Designing a nanobody against a Rad60/SUMO-like domain

The target is a Rad60/SUMO-like domain-containing protein from Turnera subulata.

Target sequence: MPGDGSEDSHNNNNDDGRLPISVKGQDDVVVDYFFPHDRPLFRLMDEYCKRKKLVAGSVRFLYNGKRIRRTQTPAELGMGTEPGKHNMIDAFQFVHGGGFYCIKMLAK

Starting nanobody: QVQLQESGGGLVQPGGSLRLSCIASGRTFSINMMGWFRQVPGKERTFVSGIRWSGGRTYYVNSVKGRFTISRDRAKNTVYLQMNSLKPEDTAVYYCAADTSDNYKLYWGQGTQVTVSS

Co-folded model of the target and the binder:
Amino acid sequence: MPGDGSEDSHNNNNDDGRLPISVKGQDDVVVDYFFPHDRPLFRLMDEYCKRKKLVAGSVRFLYNGKRIRRTQTPAELGMGTEPGKHNMIDAFQFVHGGGFYCIKMLAK
Amino acid sequence: QVQLQESGGGLVQPGGSLRLSCIASGRTFSINMMGWFRQVPGKERTFVSGIRWSGGRTYYVNSVKGRFTISRDRAKNTVYLQMNSLKPEDTAVYYCAADTSDNYKLYWGQGTQVTVSS
Repeated sequence: MPGDGSEDSHNNNNDDGRLPISVKGQDDVVVDYFFPHDRPLFRLMDEYCKRKKLVAGSVRFLYNGKRIRRTQTPAELGMGTEPGKHNMIDAFQFVHGGGFYCIKMLAK
Repeated sequence: QVQLQESGGGLVQPGGSLRLSCIASGRTFSINMMGWFRQVPGKERTFVSGIRWSGGRTYYVNSVKGRFTISRDRAKNTVYLQMNSLKPEDTAVYYCAADTSDNYKLYWGQGTQVTVSS
């Protein structure tokens, strides 16, 4: 996070709760993260939007075809509870008017 | 602050084996997770395998499951990838990655070439 001069002593990154999570955009480009199992995913979502220079509210994130809410954690979504699984989040730009601009979602 | 040094890549025939190593070094860091990614020219870098540092839980992409084994030596800050039954589609530059902070950025090594060809 650029410019944030306030840090809690939040170095429980020593815990072993991180897992591999990848975000695949509509451009088929994958961005990789090792993200804490018990942390709200908005931190990952916001970092992804920042990296891609996208407006934070313009992107919808899906896991297994279901929308991820900003307060949900990887644990709540069941990510990494199965040995050997790699977790992929799909990122799609949101179209106003209640529709998704998402070819993959339309193909089901 | 952390530097990653890969080794163990090379040229091998199909069915052969290689063992990759990656040593993490630097001042004052703690490792949360380490792993391996690979990249074929003209394609995106993709996850291969990862290991949680404290509990040792492992993760593999389906295409390498049963053939690759990730392990770590916490005393040496080293992660290993044993690659058996190698196939031509495993040909790639393999990158070591480490998570040592809560900003979710990964530290990357320089990569080591693995080439599987007859």

The site spans an acidic loop around Asp15, strands carrying Arg18 and Asp32 to Pro36, and a helix bearing Glu47 and Arg51. Numbering is sequential along each chain, without an antibody scheme. All structures and binding effects here are computed estimates that experiments would have to confirm.

Each variant is compared with its parent, the best design so far. Edits belong to the binder, whose three binding loops are CDR1, CDR2 and CDR3. The first parent has no reliably modelled placement on the target.

How does G55S, in CDR2, change affinity for the target? It probably lowers it. Serine adds a hydroxyl and restricts the backbone, but neither design docks convincingly, so no contact explains the drop.

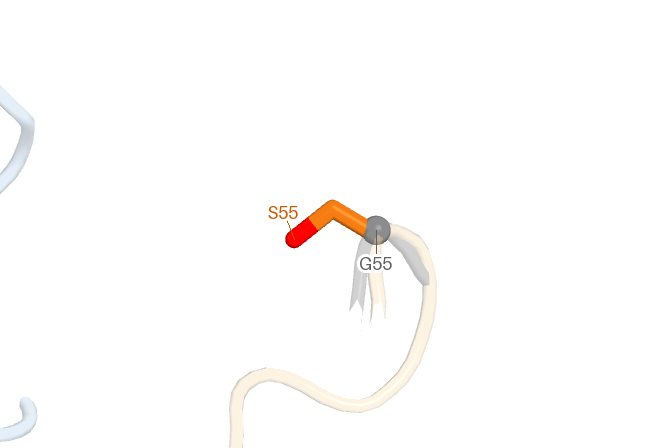
G55S, with no target residue near enough to draw; close-ups show old side chains in gray, new ones in orange and target residues in blue. Dashes in these pictures mark polar contacts in a single prediction; the discussion ignores those that don't recur across predictions.

Does S101L, in CDR3, help or harm binding? It is predicted to harm it. A small polar side chain becomes a larger hydrophobic one, with no dependable partner for either.

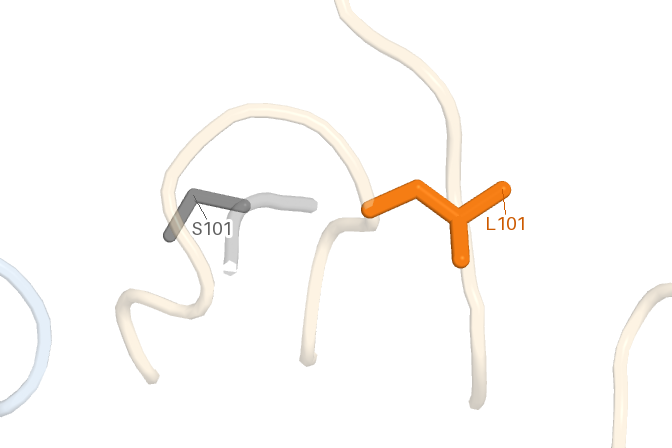
S101L, with no target residue close enough to show.

Which direction does binding move with S30N in CDR1 and Y104S and L106S in CDR3? Downward, in the model. CDR3 gives up two large side chains capable of packing, though the uncertain placement leaves the cause open.

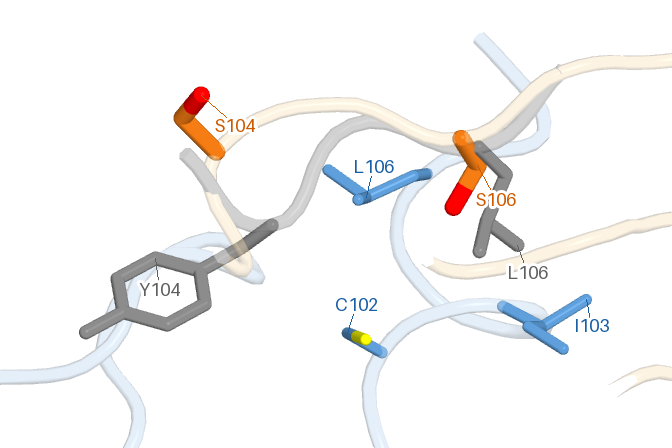
Y104S and L106S with target residues Cys102, Ile103 and Leu106.

Do G35D in CDR1, S54N in CDR2 and Y104V in CDR3 undermine the parent's binding? Yes, they are expected to. They add an acid and an amide and remove an aromatic ring, without producing an interface firm enough to interpret.

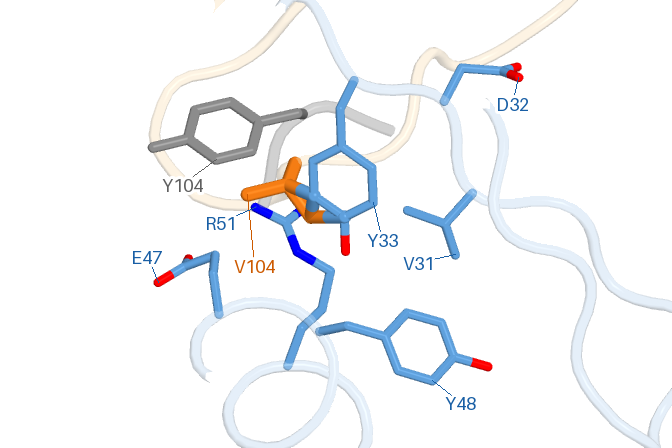
Y104V with the target's Val31 to Tyr33, Glu47, Tyr48 and Arg51.

Do S30G, T58G and Y104R, in CDR1, CDR2 and CDR3 respectively, weaken the interaction? Yes, the modelled interaction weakens. Two glycines may loosen the loops, but there are no trustworthy contacts to test that idea against.

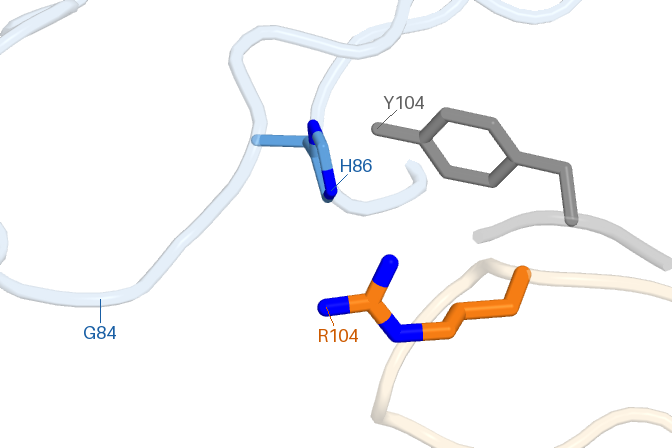
Y104R with the target's Gly84 and His86.

How do R52M and R57K in CDR2, with D99L in CDR3, change affinity? They probably reduce it. Two charged side chains turn hydrophobic and another keeps its charge, while the binder's position stays unresolved.

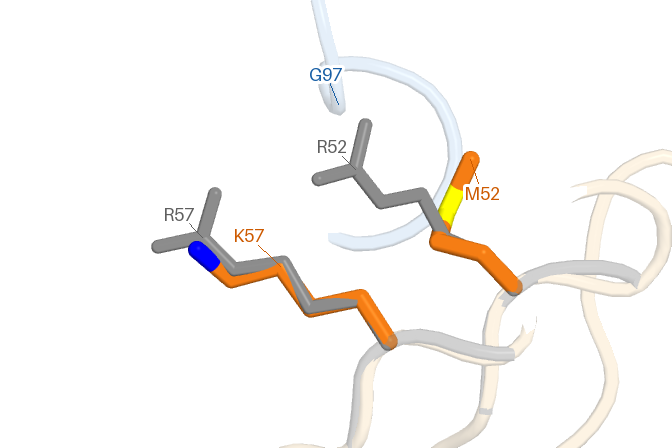
R57K and R52M with the target's Gly97.

Do M33E in CDR1 and D99S and Y104D in CDR3 help or harm? They harm predicted binding. The loops become more acidic overall, but again no credible complex shows why binding suffers.

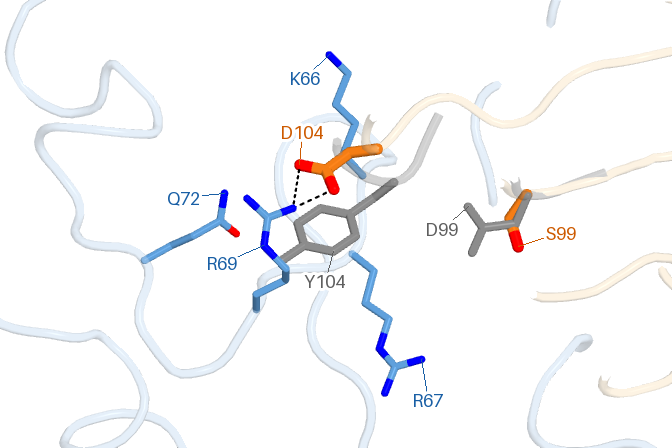
Y104D and D99S with the target's Lys66, Arg67, Arg69 and Gln72.

Which way does binding move with R52S, in CDR2? Upward, by prediction, and this variant becomes the parent. The binder now has a credible placement, with Ser52 just grazing the target's Arg18. So light a contact suggests that the benefit lies in removing a long, positive side chain from beside another arginine. The earlier R52M also removed the charge, but kept more bulk and came with other edits.

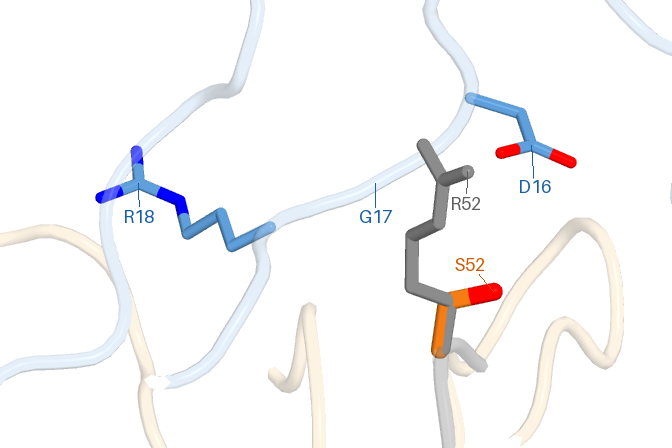
R52S with the target's Asp16, Gly17 and Arg18.

Do Y59H in CDR2 and D99Y and Y104D in CDR3 undermine what the parent does well? Yes, predicted binding falls sharply. In the parent, Tyr59 rests on the target's Leu19 and Pro20, and Asp99 forms a salt bridge with Arg18 and packs against Arg18 and Phe34. Tyr104 lies against Arg18, Tyr33, Phe35 and Pro36 and hydrogen bonds to Arg39. The variant no longer docks convincingly. Aspartate seems a poor substitute for that well-surrounded ring, though any of the three edits could be responsible.

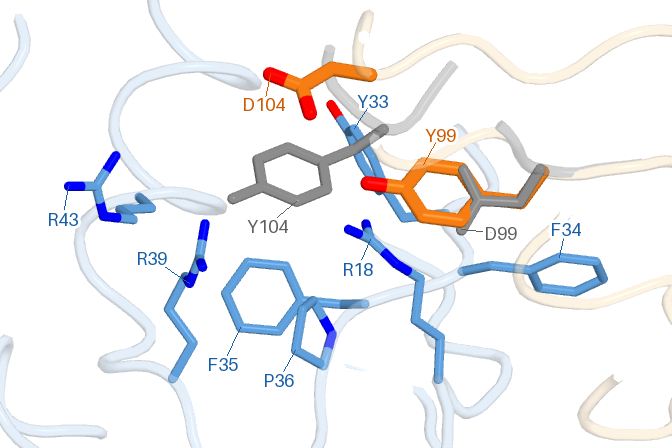
Y104D and D99Y with the target's Arg18, Tyr33 to Pro36, Arg39 and Arg43.

Does K105V, in CDR3, weaken the interaction? No, the computed interaction tightens, and the edit is kept. Lys105 only brushes the target's Arg51, whereas Val105 packs against it. A compact, neutral side chain can presumably approach the arginine without the repulsion that lysine meets.

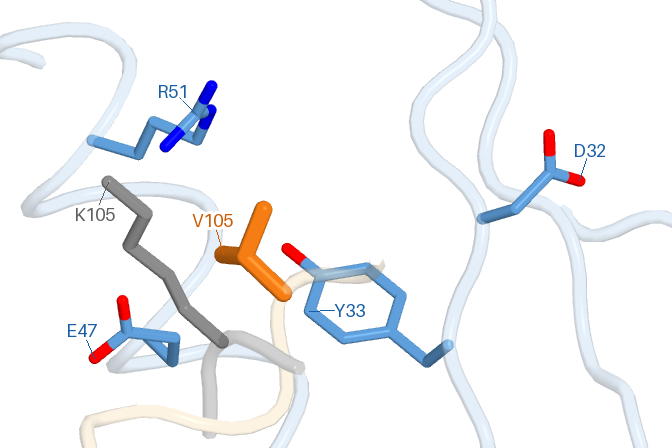
K105V with the target's Asp32, Tyr33, Glu47 and Arg51.

How do D99S, N103R and V105T, all in CDR3, change affinity? They probably raise it, and all three carry forward. Ser99 gives up the salt bridge to the target's Arg18 but still touches Phe34. Asn103 lay against Glu47, while Arg103 hydrogen bonds to Arg18 through its backbone. Position 105 moves from Arg51 to Tyr33 and Glu47.

Elsewhere, the binder's Asn32 gains a hydrogen bond to Asp16, the backbone of Thr100 bonds to Arg18, and Tyr104 pairs backbone to backbone with Phe34. A better-seated loop may outweigh the lost salt bridge, but no single edit can claim the gain.

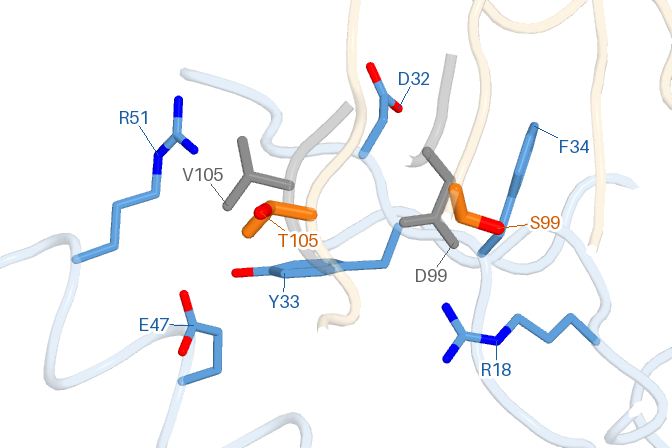
V105T and D99S with the target's Arg18, Asp32 to Phe34, Glu47 and Arg51.

Do G35Q in CDR1 and R103A and L106F in CDR3 help or harm? They do severe harm to predicted binding. In the parent, Gly35 skims the target's Phe34, the backbone of Arg103 bonds to Arg18, and Leu106 lies along Asp32, Tyr33 and Phe34. The variant has no reliable placement. Alanine could in principle keep a backbone bond, so crowding of the strand by glutamine or phenylalanine is a plausible cause.

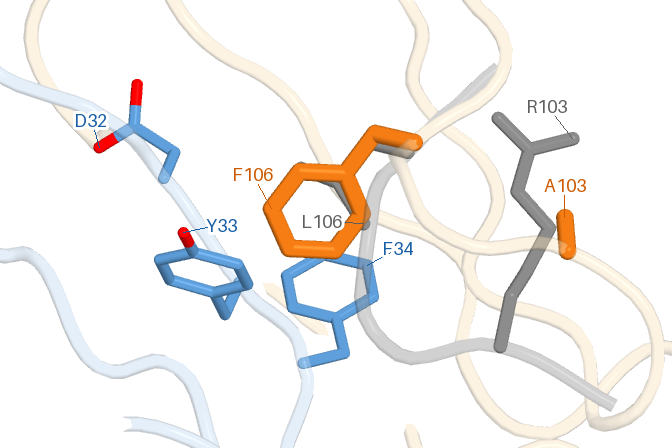
L106F and R103A with the target's Asp32, Tyr33 and Phe34.

Which direction does binding move with N32F in CDR1 and S99T and Y104F in CDR3? Steeply downward, in the model. Phe32 packs against the target's Asn14, Asp16 and Arg18 but cannot make asparagine's hydrogen bond to Asp16. Phe104 keeps the backbone pairing with Phe34, yet loses the hydrogen bond to Arg39 and shifts from Arg18 and Pro36 toward Leu44 and Glu47. Thr99 stays on Phe34 and adds a hydrogen bond to Arg18. The two lost polar links may well cost more than this one repays.

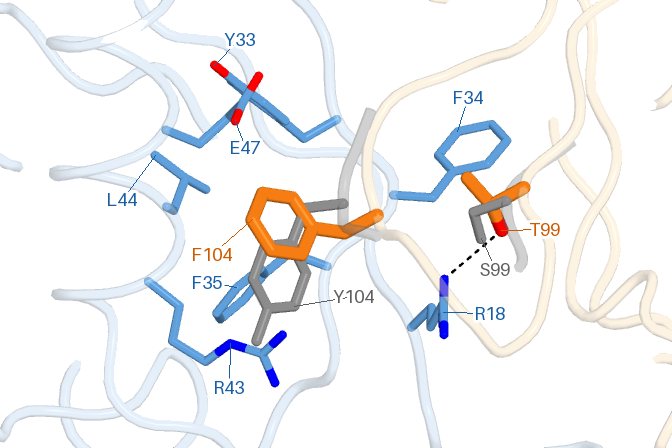
Y104F and S99T with the target's Arg18, Tyr33 to Phe35, Arg43, Leu44 and Glu47.

Do M33T in CDR1, G55S in CDR2 and T105V in CDR3 undermine the parent's strengths? No, they are predicted to build on them, giving a new parent. Thr33 keeps methionine's contact with the target's Phe34 but releases Arg18 and Leu19. Gly55 bonded to Asp15 through its backbone, while Ser55 both hydrogen bonds to that residue and packs against it. Val105 keeps Tyr33, regains Arg51 and bonds to Glu47 through its backbone.

The binder also shifts. Its Asn32 gains a hydrogen bond to Arg18, Ser54 meets Asn14, and Leu106 pairs backbones with Asp32. Meanwhile, its Phe37 leaves Asp32 and Tyr59 loses a bond to the backbone of Arg18. G55S was unfavorable alone in the starting design, so its value may depend on having Asp15 within reach, or its companions may supply the gain.

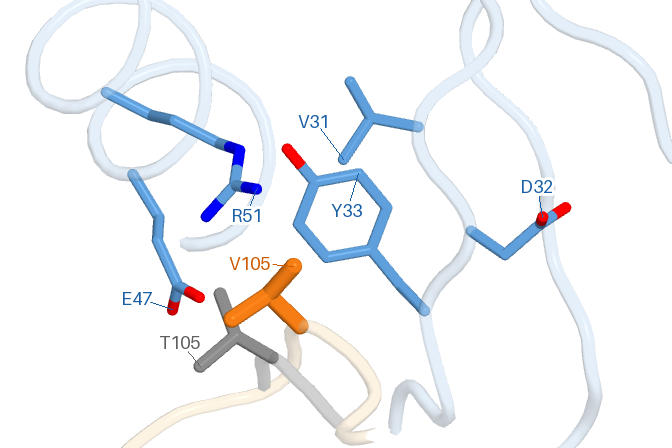
T105V with the target's Val31 to Tyr33, Glu47 and Arg51.

Do N32L in CDR1, S55V in CDR2 and L106D in CDR3 weaken the interaction? Yes, the modelled interaction weakens greatly, and no dependable placement remains. Leucine and valine lack the polar groups with which Asn32 can bond to the target's Asp16 and Arg18, and Ser55 to Asp15. Asp106 would put an acid beside the target's Asp32, where leucine packed along the strand. Each is a plausible mismatch.

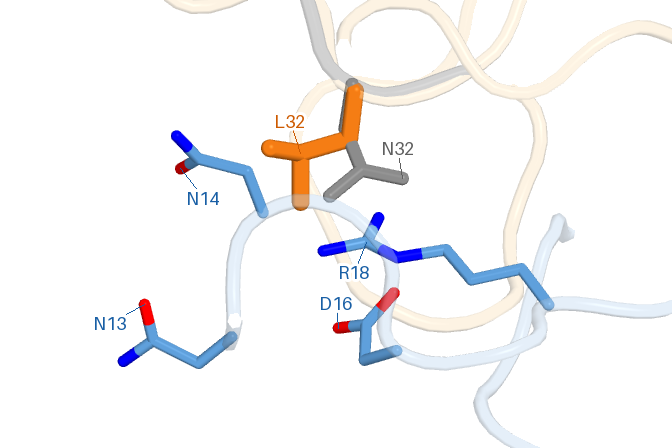
N32L with the target's Asn13, Asn14, Asp16 and Arg18.

How do T33F in CDR1 and S101D and L106R in CDR3 change affinity? They probably lower it a great deal. In the parent, Thr33 and Leu106 both press on the target's Phe34, and Ser101 lightly touches Arg18. The variant fails to dock convincingly. Although the new charges look complementary to Arg18 and Asp32, the bulk of Phe33 and Arg106 may spoil the close fit.

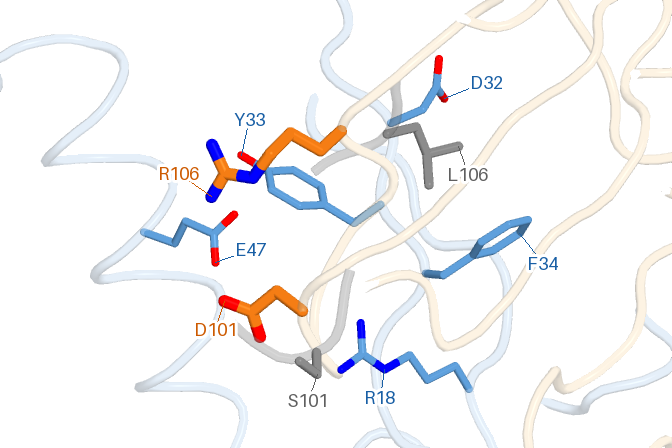
L106R and S101D with the target's Arg18, Asp32 to Phe34 and Glu47.

Does A97G, in CDR3, help or harm? Neither, really, according to the prediction, so the parent stands. Alanine and glycine both make only glancing contact with the target's Phe34, suggesting that the methyl group adds little.

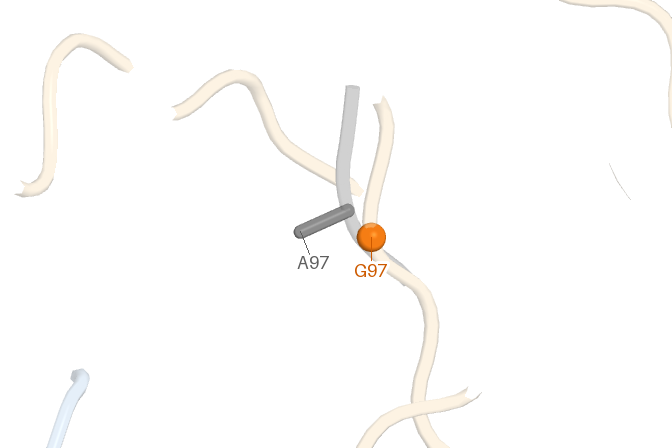
A97G, with no target residue near enough to draw.

The best design carries M33T, R52S, G55S, D99S, N103R and K105V. Its predicted binding is far better than that of the start, and its interface is modelled with confidence.

Final nanobody: QVQLQESGGGLVQPGGSLRLSCIASGRTFSINTMGWFRQVPGKERTFVSGISWSSGRTYYVNSVKGRFTISRDRAKNTVYLQMNSLKPEDTAVYYCAASTSDRYVLYWGQGTQVTVSS

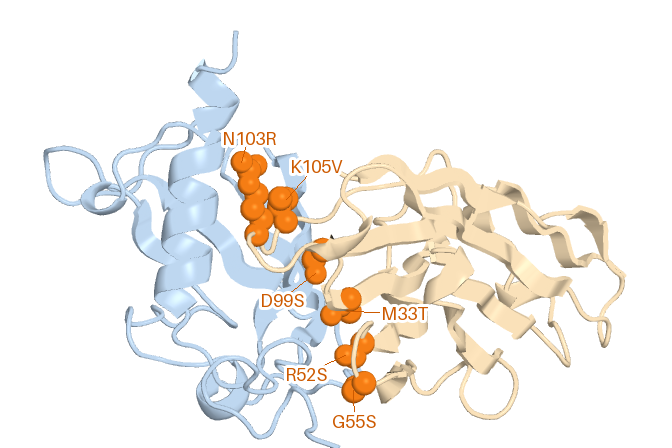
The whole final complex, with the target pale blue, the binder pale orange and side chains that differ from the start as orange spheres.

Against this target, the predictions favor a CDR3 lying along the Asp32 to Phe34 strand, with backbone pairing from the binder's Tyr104 and Leu106. Tyrosine at 104 offers both a ring for broad packing and a hydroxyl able to reach the target's Arg39. Position 105 suits a compact, neutral side chain such as valine beside Tyr33 and Arg51. The binder's Thr33, Ser99, Leu106 and framework Phe37 and Phe47 gather around the target's Phe34.

Toward the acidic loop, the predictions favor small polar side chains: Ser52, Ser54 and Ser55 bond to the target's Asp15, while Asn32 links Asp16 and Arg18. Ser99 and the backbones of Thr100 and Arg103 also hold Arg18. Salt bridges join the binder's Arg57 to Asp15 and its Glu44 to Lys24.

The clearest things to avoid are arginine at binder position 52 and lysine at 105, each of which lies near a target arginine in the docked models. Hydrophobic residues at 32 or 55, bulky ones at 33 or 35, and replacements for Tyr104 or Leu106 also look unfavorable, though these are tested only in combination.